# Mutating a minibinder against a nonstructural protein

The target is a nonstructural protein.

Target sequence: MTPPTATQLAEEVKRLAAEYPDKQAACQYFESDTGEPCCIVGHALAKFGYTYADAAKRQWNTGVDVGELFHKGVIALGDGESYDLLDGLREVQSAQDDGLPWGEAVKALSE

Starting minibinder: VNPRRELRFFLRQAERILERNDVPSEEFLRRYAEVYRRDGGYLSSEERELFELAYREGVRRYREAAR

Predicted complex (target, then binder):
């Protein structure tokens, strides 16, 4: 599997937040009970083919931010993409973890 | 690109690699080495030691996982 780029991930995160602006989620990528995506980044990763089994096997389902996903090779940084985009995605996670709905959390990418 | 921000990003990842026993990807290790070679002169001696330790450990883990 080719990892999605930070841009691809950010585009899907923006799409999800636009479609479901009032949605709120827990601090994990996938629900361990059902295997379904949970947080907004988890939903975006699922679109690119990741599953709960992938996250559990590689120990990134909880307690791992987007910068760590990059160093683990779960996401990629394309040519010319800025590390600031990874920080922006991490800020979306932080806002979501603080309880903000997706439509508000996604504003971290508008900087 | 601001070299100070880029170095800080990689220093943060270096700390995470050492704390969590993570296996870094080949792409990450290539970028890590390039940034260190290019801009490592801006780092303190303590920061360079951390950067080098995490790189050495990351490479060791990557090679072990690839066997």
């Amino acid at each position: 599997m080719t990892p999605p780029t930070a841009t691809q991930l950010a585009e899907e995160v923006k799409r999800l937040a636009a479609e479901y602006p009032d949605k709120q989620a827990a601090c994990q990528y996938f629900e361990s009970d059902t295997g379904e995506p949970c947080c907004i980044v988890g939903h975006a990763l699922a679109k690119f083919g990741y599953t709960y089994a992938d996250a559990a096997k590689r120990q990134w389902n909880t307690g791992v931010d987007v910068g760590e996903l990059f160093h683990k090779g779960v996401i990629a940084l394309g040519d010319g993409e800025s590390y600031d985009l990874l920080d922006g995605l991490r800020e979306v996670q932080s806002a979501q973890d603080d309880g903000l709905p997706w439509g508000e959390a996604v504003k971290a990418l508008s900087e | 690109v601001n070299p100070r921000r880029e170095l800080r990003f990689f220093l943060r990842q270096a700390e995470r690699i050492l704390e969590r026993n993570d296996v870094p990807s080949e792409e990450f290790l290539r970028r890590y080495a390039e940034v260190y070679r290019r801009d490592g002169g801006y780092l303190s001696s303590e920061e360079r030691e951390l950067f080098e330790l995490a790189y050495r450990e990351g490479v060791r883990r990557y090679r072990e996982a690839a066997r």

Every structure and binding outcome here comes from computation, not from experiment.

## Variant 1: Q13F

Q: What happens when Gln13, in the binder's first helix, becomes phenylalanine?

A: The variant ranks lower, so the starting design remains the running best. Gln13 lies against target Gly67 and hydrogen-bonds to target His71. Phenylalanine cannot make that bond, a plausible cost, although no reliable binding arrangement is predicted for the variant.

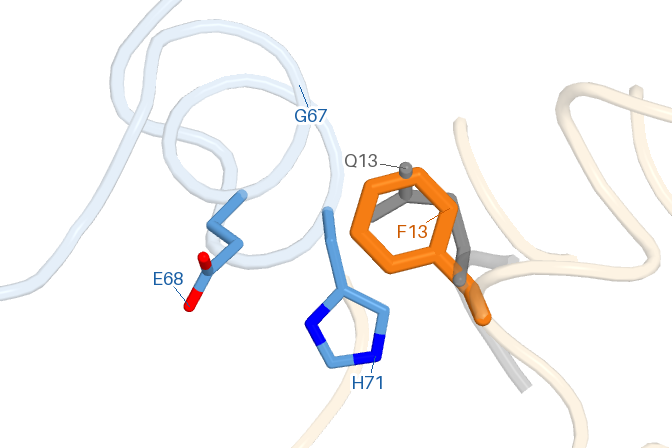
Q13F, with the old side chain in gray, the new one in orange, and target Gly67, Glu68 and His71 in blue. In every panel, a dashed line is a polar contact in that particular model; the description keeps to bonds found in a majority of the models.

## Variant 2: V1S/R31Y

Q: How does the binder fare with serine at its N-terminus and tyrosine at position 31 in the second helix?

A: It ranks far higher and becomes the running best. Arg31 rested on target Leu77 and hydrogen-bonded to its backbone and to target Tyr83. Tyr31 keeps the Leu77 packing and bonds to the Tyr83 backbone. Ser1 only grazes target Asp84, where Val1 had no stable contact. Binder Phe10 also shifts from target Tyr83 to Phe70, which binder Phe9 leaves. An aromatic ring may suit this largely hydrophobic patch better than a flexible, charged arginine, but the credit belongs to the pair.

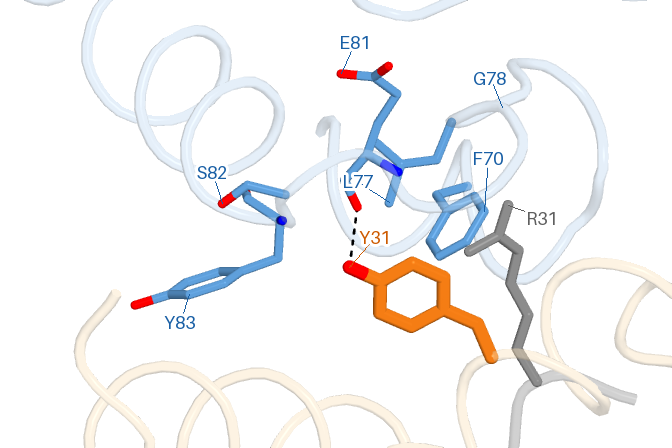
R31Y among target Phe70, Leu77, Gly78 and Tyr83.

## Variant 3: E6R/F28H

Q: What if Glu6 in the first helix becomes arginine and Phe28 in the second becomes histidine?

A: The pair is predicted to impair binding greatly and is dropped. Glu6 lay against target Tyr83, with a backbone hydrogen bond to it, while Phe28 met target Phe70 and His71. The variant cannot be placed with confidence. The charge reversal, the more polar ring or both could be responsible.

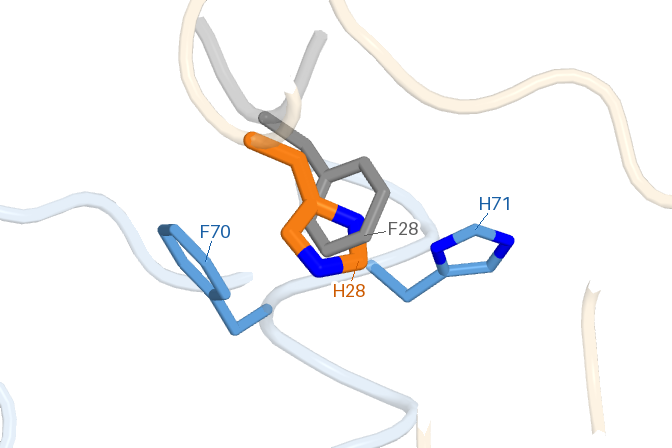
F28H beside target Phe70 and His71.

## Variant 4: Q13F/D39Y

Q: How does Q13F do alongside a tyrosine replacing Asp39 in the second helix?

A: This variant ranks far below the running best. Asp39 had no lasting contact with the target, whereas replacing Gln13 again removes a hydrogen bond to target His71. Without a dependable model of the complex, the part played by Tyr39 is unknown.

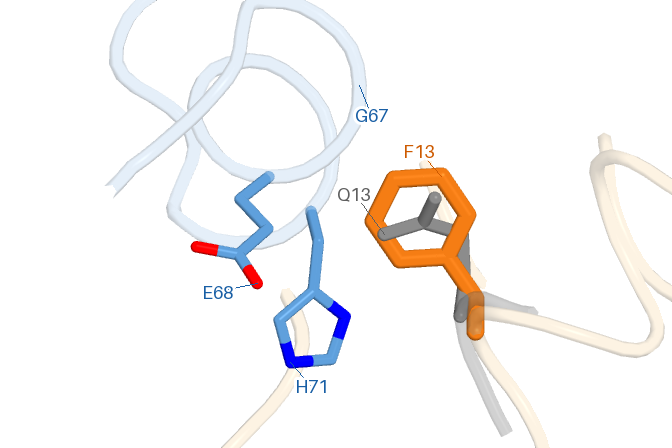
Q13F near target Gly67, Glu68 and His71.

## Variant 5: R5M/F9D

Q: What follows from changing Arg5 to methionine and Phe9 to aspartate, a turn apart on the first helix?

A: The result is expected to be a much weaker binder and is not kept. Arg5 formed a salt bridge with target Asp87, and Phe9 covered target Gly67, Tyr83 and Leu86. The new contacts are uncertain, but methionine has no charge to pair, and aspartate would probably be costly to bury on that nonpolar surface.

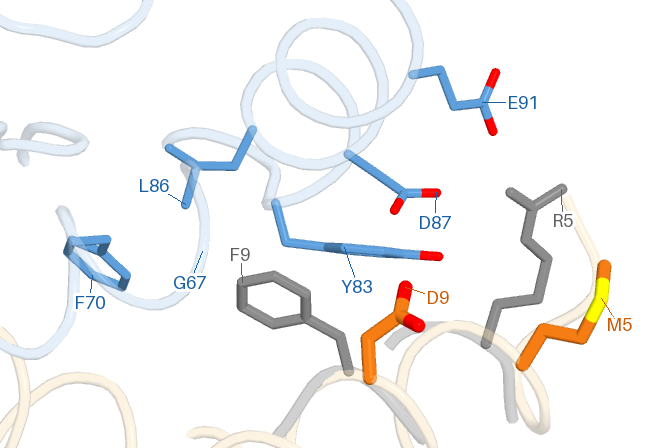
R5M/F9D laid onto the earlier design's pose, with target Gly67, Phe70, Tyr83, Leu86, Asp87 and Glu91.

## Variant 6: E27T/F28W

Q: How does the second helix respond to threonine at position 27 and tryptophan at 28?

A: These mutations are expected to hurt considerably, and the running best stands. Glu27 touched target Phe70 and Ala76 and hydrogen-bonded to the backbone of Leu77 and Gly78. Binder Phe28 sat against target Phe70 and His71. Threonine may lack the reach and tryptophan may be too bulky, though no convincing complex emerges to confirm either idea.

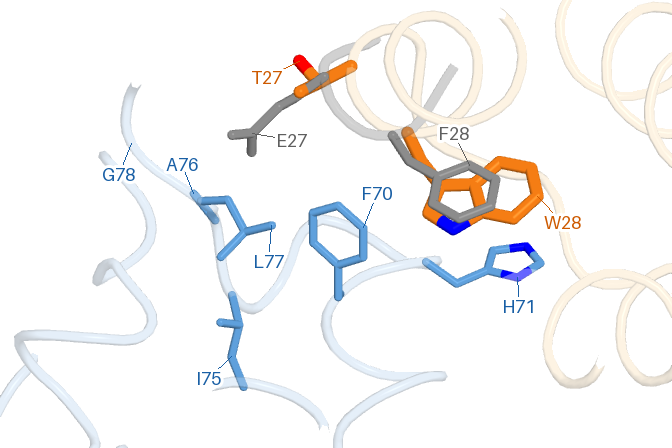
E27T/F28W with target Phe70, His71, Ala76, Leu77 and Gly78.

## Variant 7: Q13F/R20E

Q: What if Q13F comes with a glutamate replacing Arg20, in the loop after the first helix?

A: The variant ranks far lower and is set aside, with its placement on the target unresolved. Besides giving up the Gln13 bond to target His71, it removes Arg20's salt bridge with target Glu68. A glutamate there could turn attraction into repulsion.

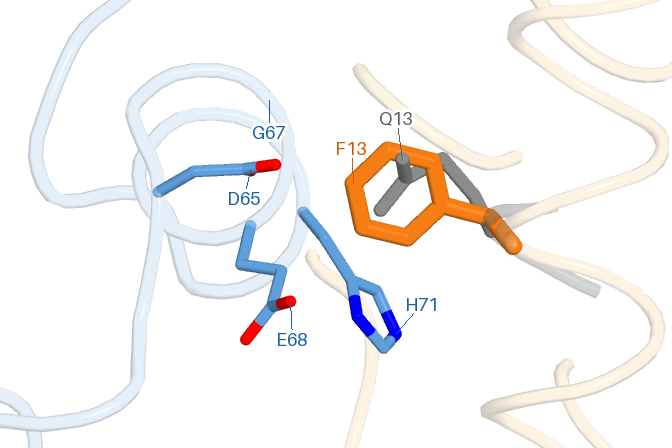
Q13F with target Asp65, Gly67, Glu68 and His71.

## Variant 8: F10D/V23L

Q: What is the effect of aspartate at position 10 in the first helix and leucine at loop position 23?

A: Predicted binding is much weaker, so neither is kept. Phe10 leaned on target Phe70, while Val23 just brushed target His71 and Lys72. A negative charge beside an aromatic patch is a plausible problem, but there is no trustworthy structure, and Leu23 may contribute.

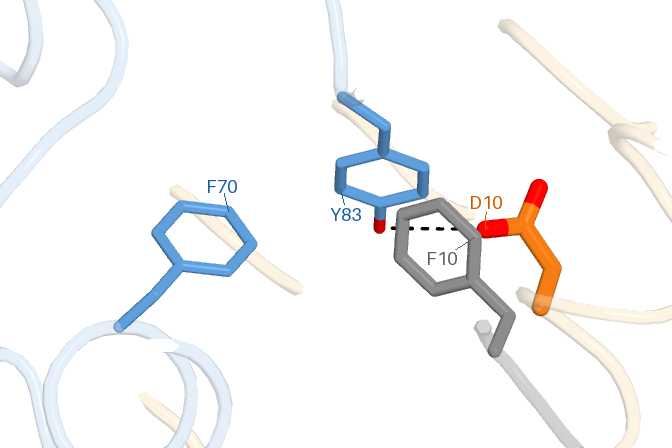
F10D beside target Phe70 and Tyr83.

## Variant 9: D22S

Q: What happens when the binder's loop residue Asp22 becomes serine?

A: This single mutation ranks far lower and is discarded. Asp22 nestled against target His71, hydrogen-bonded to it and formed a salt bridge with target Lys72. Ser22 retains only the hydrogen bond, which suggests that the charge pairing, perhaps with the packing, is what matters here.

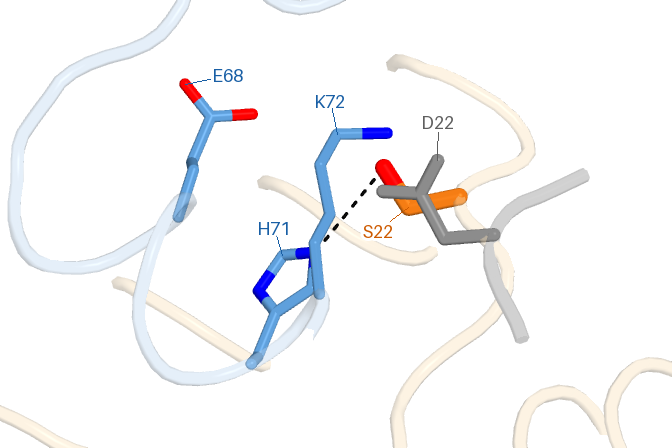
D22S near target Glu68, His71 and Lys72.

## Variant 10: F28H

Q: How does histidine fare at position 28 when nothing else changes?

A: It is predicted to impair binding severely, so Phe28 stays. Phenylalanine lay against the rings of target Phe70 and His71, and with histidine the binder finds no well-defined placement. The site appears to need a hydrophobic ring. This mutation could by itself account for variant 3.

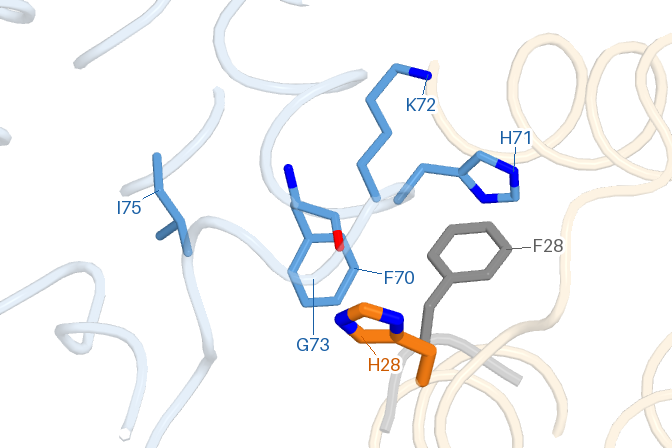
F28H with target Phe70, His71, Lys72, Gly73 and Ile75.

## Variant 11: R16M/E27N

Q: What if two charged residues turn neutral, Arg16 in the first helix to methionine and Glu27 in the second to asparagine?

A: The pair is predicted to improve binding and joins the running best. Met16 still lies against target Glu68, but without arginine's salt bridge. Asn27 keeps the contact with target Ala76 and the bond to the Leu77 backbone, while letting go of Phe70 and Gly78. Binder Phe9 regains target Phe70. That repacking may help, but the contacts do not clearly explain the gain or show which mutation supplies it.

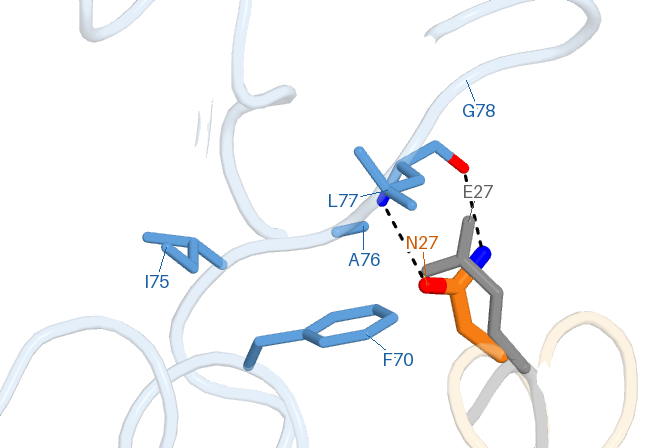
E27N beside target Phe70, Ala76, Leu77 and Gly78.

## Variant 12: S1P/F9Y

Q: What comes of an N-terminal proline together with tyrosine in place of Phe9?

A: The variant ranks about the same and is not adopted. Pro1, like serine, hardly reaches the target. Tyr9 preserves the packing against target Gly67, Phe70 and Tyr83 and adds a hydrogen bond to the Gly67 backbone. Binder Arg5 gains a salt bridge with target Glu91, while binder Asp22 loses its hold on target His71. These changes may cancel, or each may matter little.

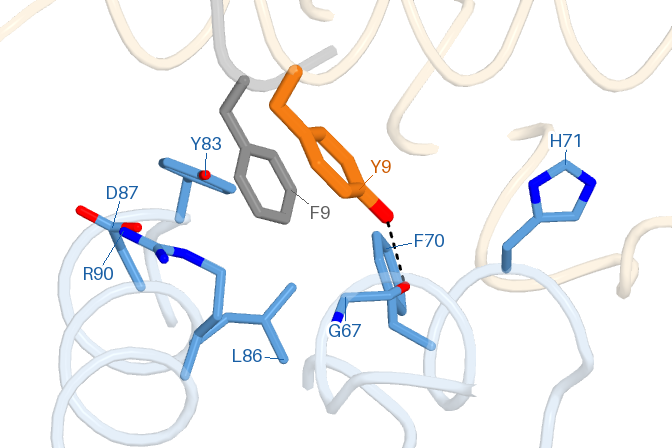
F9Y among target Gly67, Phe70, Tyr83 and Leu86.

## Variant 13: E6R/I17W

Q: How does the first helix take arginine at position 6 and tryptophan at 17?

A: This is expected to be a far weaker binder, leaving the running best unchanged. Arg6 still meets target Tyr83, and Trp17 meets target His71 as isoleucine did. Binder Ser1 gains a backbone hydrogen bond to target Asp84 and binder Arg30 a salt bridge with target Asp79, while binder Asp22 no longer rests on His71. Tryptophan might crowd the loop, but the contacts do not explain so large a drop.

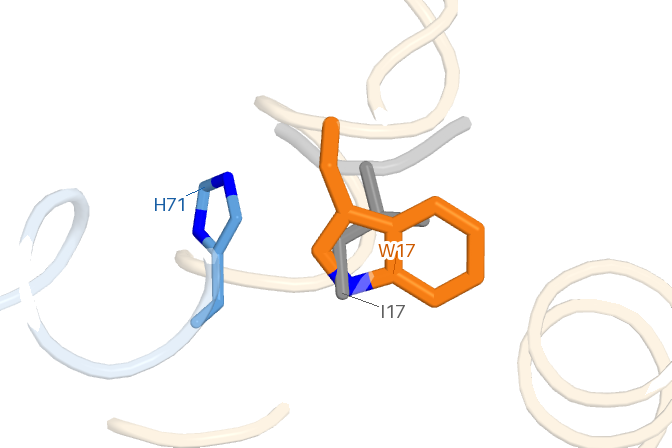
I17W next to target His71.

## Variant 14: S1T/R20K

Q: What do two conservative mutations, Ser1 to threonine and Arg20 to lysine, do?

A: Predicted binding is essentially unchanged, and the running best stays. Lys20 maintains the salt bridge with target Glu68. Thr1 settles against target Tyr83 and hydrogen-bonds to Asp84, both of which serine only skimmed. Contacts made by a potentially mobile chain end may be worth little.

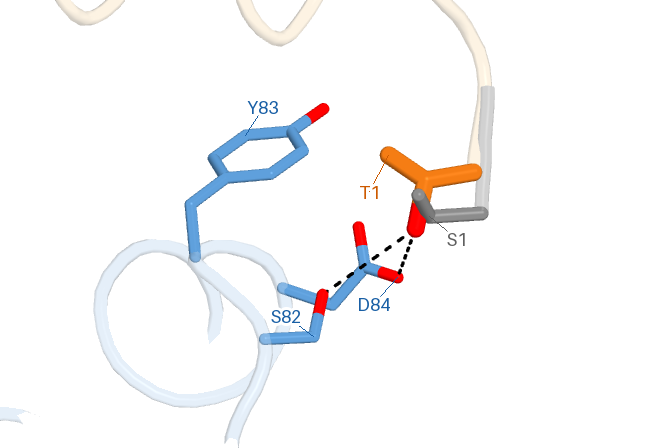
S1T with target Ser82, Tyr83 and Asp84.

## Variant 15: I17H/D22S

Q: What happens when D22S is combined with histidine in place of Ile17?

A: The combination ranks lower and is not carried forward. His17 stays against target His71, but Ser22 scarcely reaches that residue and lacks the salt bridge to target Lys72. His71 gains a contact with binder Pro24 and loses its hydrogen bond with binder Gln13. Given variant 9, losing Asp22 is a likely cause, while the effect of His17 is unclear.

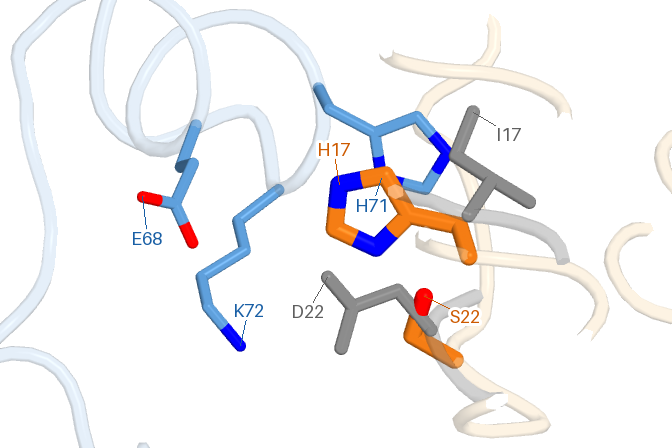
I17H/D22S around target Glu68, His71 and Lys72.

## Variant 16: N27T

Q: How does threonine alone compare with asparagine at position 27?

A: It is expected to hurt a great deal, so Asn27 is retained. Asparagine touched target Ala76 and hydrogen-bonded to the Leu77 backbone, whereas Thr27 makes no consistent contact. Binder Tyr31 also loses a bond to the backbone of target Gly78. Threonine's short, branched side chain probably cannot reach a backbone that both glutamate and asparagine could.

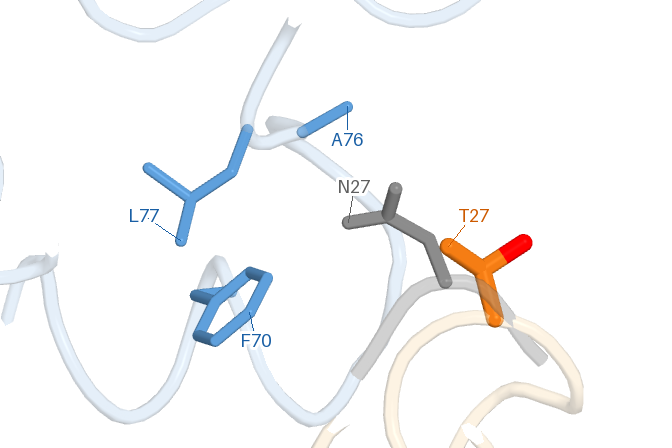
N27T near target Phe70, Ala76 and Leu77.

## Variant 17: F10T

Q: What if threonine instead replaces Phe10 in the first helix?

A: The variant ranks higher and becomes the running best. Phe10 lay against target Phe70, and Thr10 has no stable target contact. Binder Tyr31 now rests on target Tyr83, though it loses its bond to the Gly78 backbone, and binder Arg5 adds a salt bridge with target Glu91. Removing the bulky ring may let these residues settle more favorably. It also suggests that variant 8 suffered from something other than the loss of that ring.

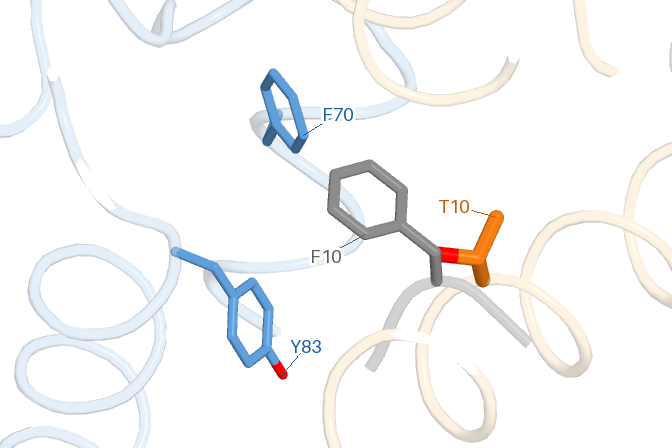
F10T beside target Phe70 and Tyr83.

## Variant 18: Q13S

Q: What is the effect of shortening Gln13 to serine, which is also polar?

A: The mutation is predicted to impair binding sharply and is dropped. Gln13 both pressed against target His71 and hydrogen-bonded to it, while Ser13 makes only glancing contact. Polarity seems insufficient without the length to reach the histidine.

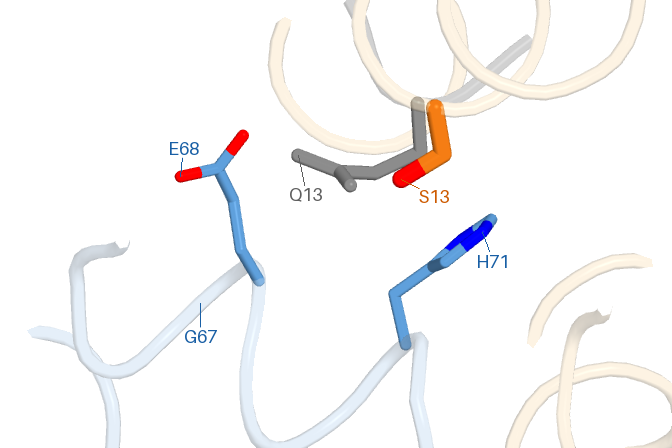
Q13S with target Gly67, Glu68 and His71.

## Variant 19: R5K/Q13F

Q: How does Q13F fare in this background, together with lysine replacing Arg5?

A: The variant is expected to be a weaker binder, and the running best holds. Lys5 keeps the salt bridge with target Asp87 and touches Tyr83, but loses Glu91. Phe13 spreads over target Gly67, Glu68 and His71 without glutamine's hydrogen bond. Binder Pro24 and Ser25 gain contacts with target His71 and the Phe70 backbone, respectively, while binder Ile17 loses His71 and Asp22 loses its salt bridge to target Lys72. The added packing apparently does not repay the lost polar interactions, though either mutation could contribute.

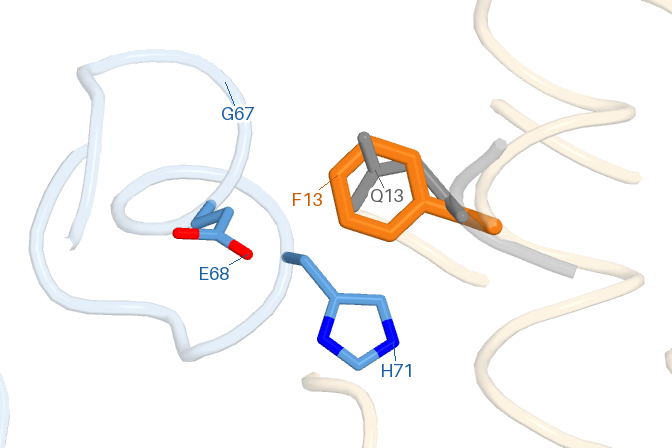
Q13F alongside target Gly67, Glu68 and His71.

## The final design: V1S/F10T/R16M/E27N/R31Y

The best design overall is variant 17, which also carries the mutations of variants 2 and 11. It ranks far higher than the starting design, and its interface is predicted with confidence.

Final sequence: SNPRRELRFTLRQAEMILERNDVPSENFLRYYAEVYRRDGGYLSSEERELFELAYREGVRRYREAAR

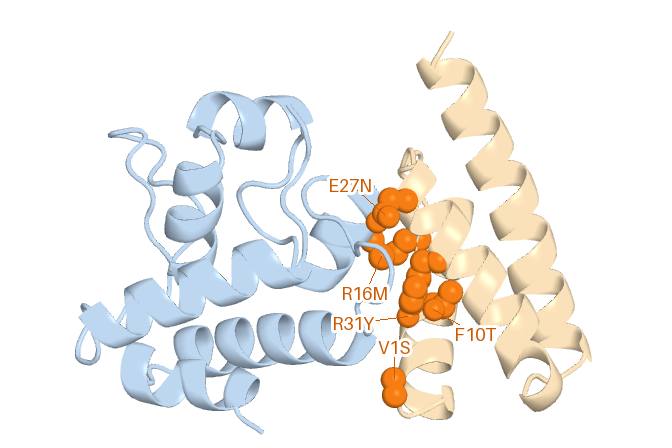
The final complex, with the target in pale blue, the binder in pale orange and the side chains that differ from the start as orange spheres.

## What this target wants from a binder

The predictions favor aromatic side chains over the target's Phe70, Leu77 and Tyr83, supplied by binder Phe9, Phe28 and Tyr31, with Glu6 also lying against Tyr83. Position 9 appears to accept tyrosine, while position 28 does best with phenylalanine among the residues tried.

Around that patch, they favor polar groups with suitable reach and charge. Binder Gln13 hydrogen-bonds to target His71, which also meets binder Ile17 and the Ser25 backbone. Binder Asp22 pairs with target Lys72, Asn27 bonds to the backbone of target Leu77, and Arg5 offers a positive charge to target Asp87 and Glu91. Position 10 does better with threonine than phenylalanine, position 16 can be methionine, and position 1 seems tolerant.

The predictions argue against serine or phenylalanine at 13, serine at 22, threonine at 27 and histidine at 28, each of which ranks lower on its own. Acidic residues at 9, 10 or 20, arginine at 6 and tryptophan at 17 or 28 are also suspect, although they appear only in paired mutations.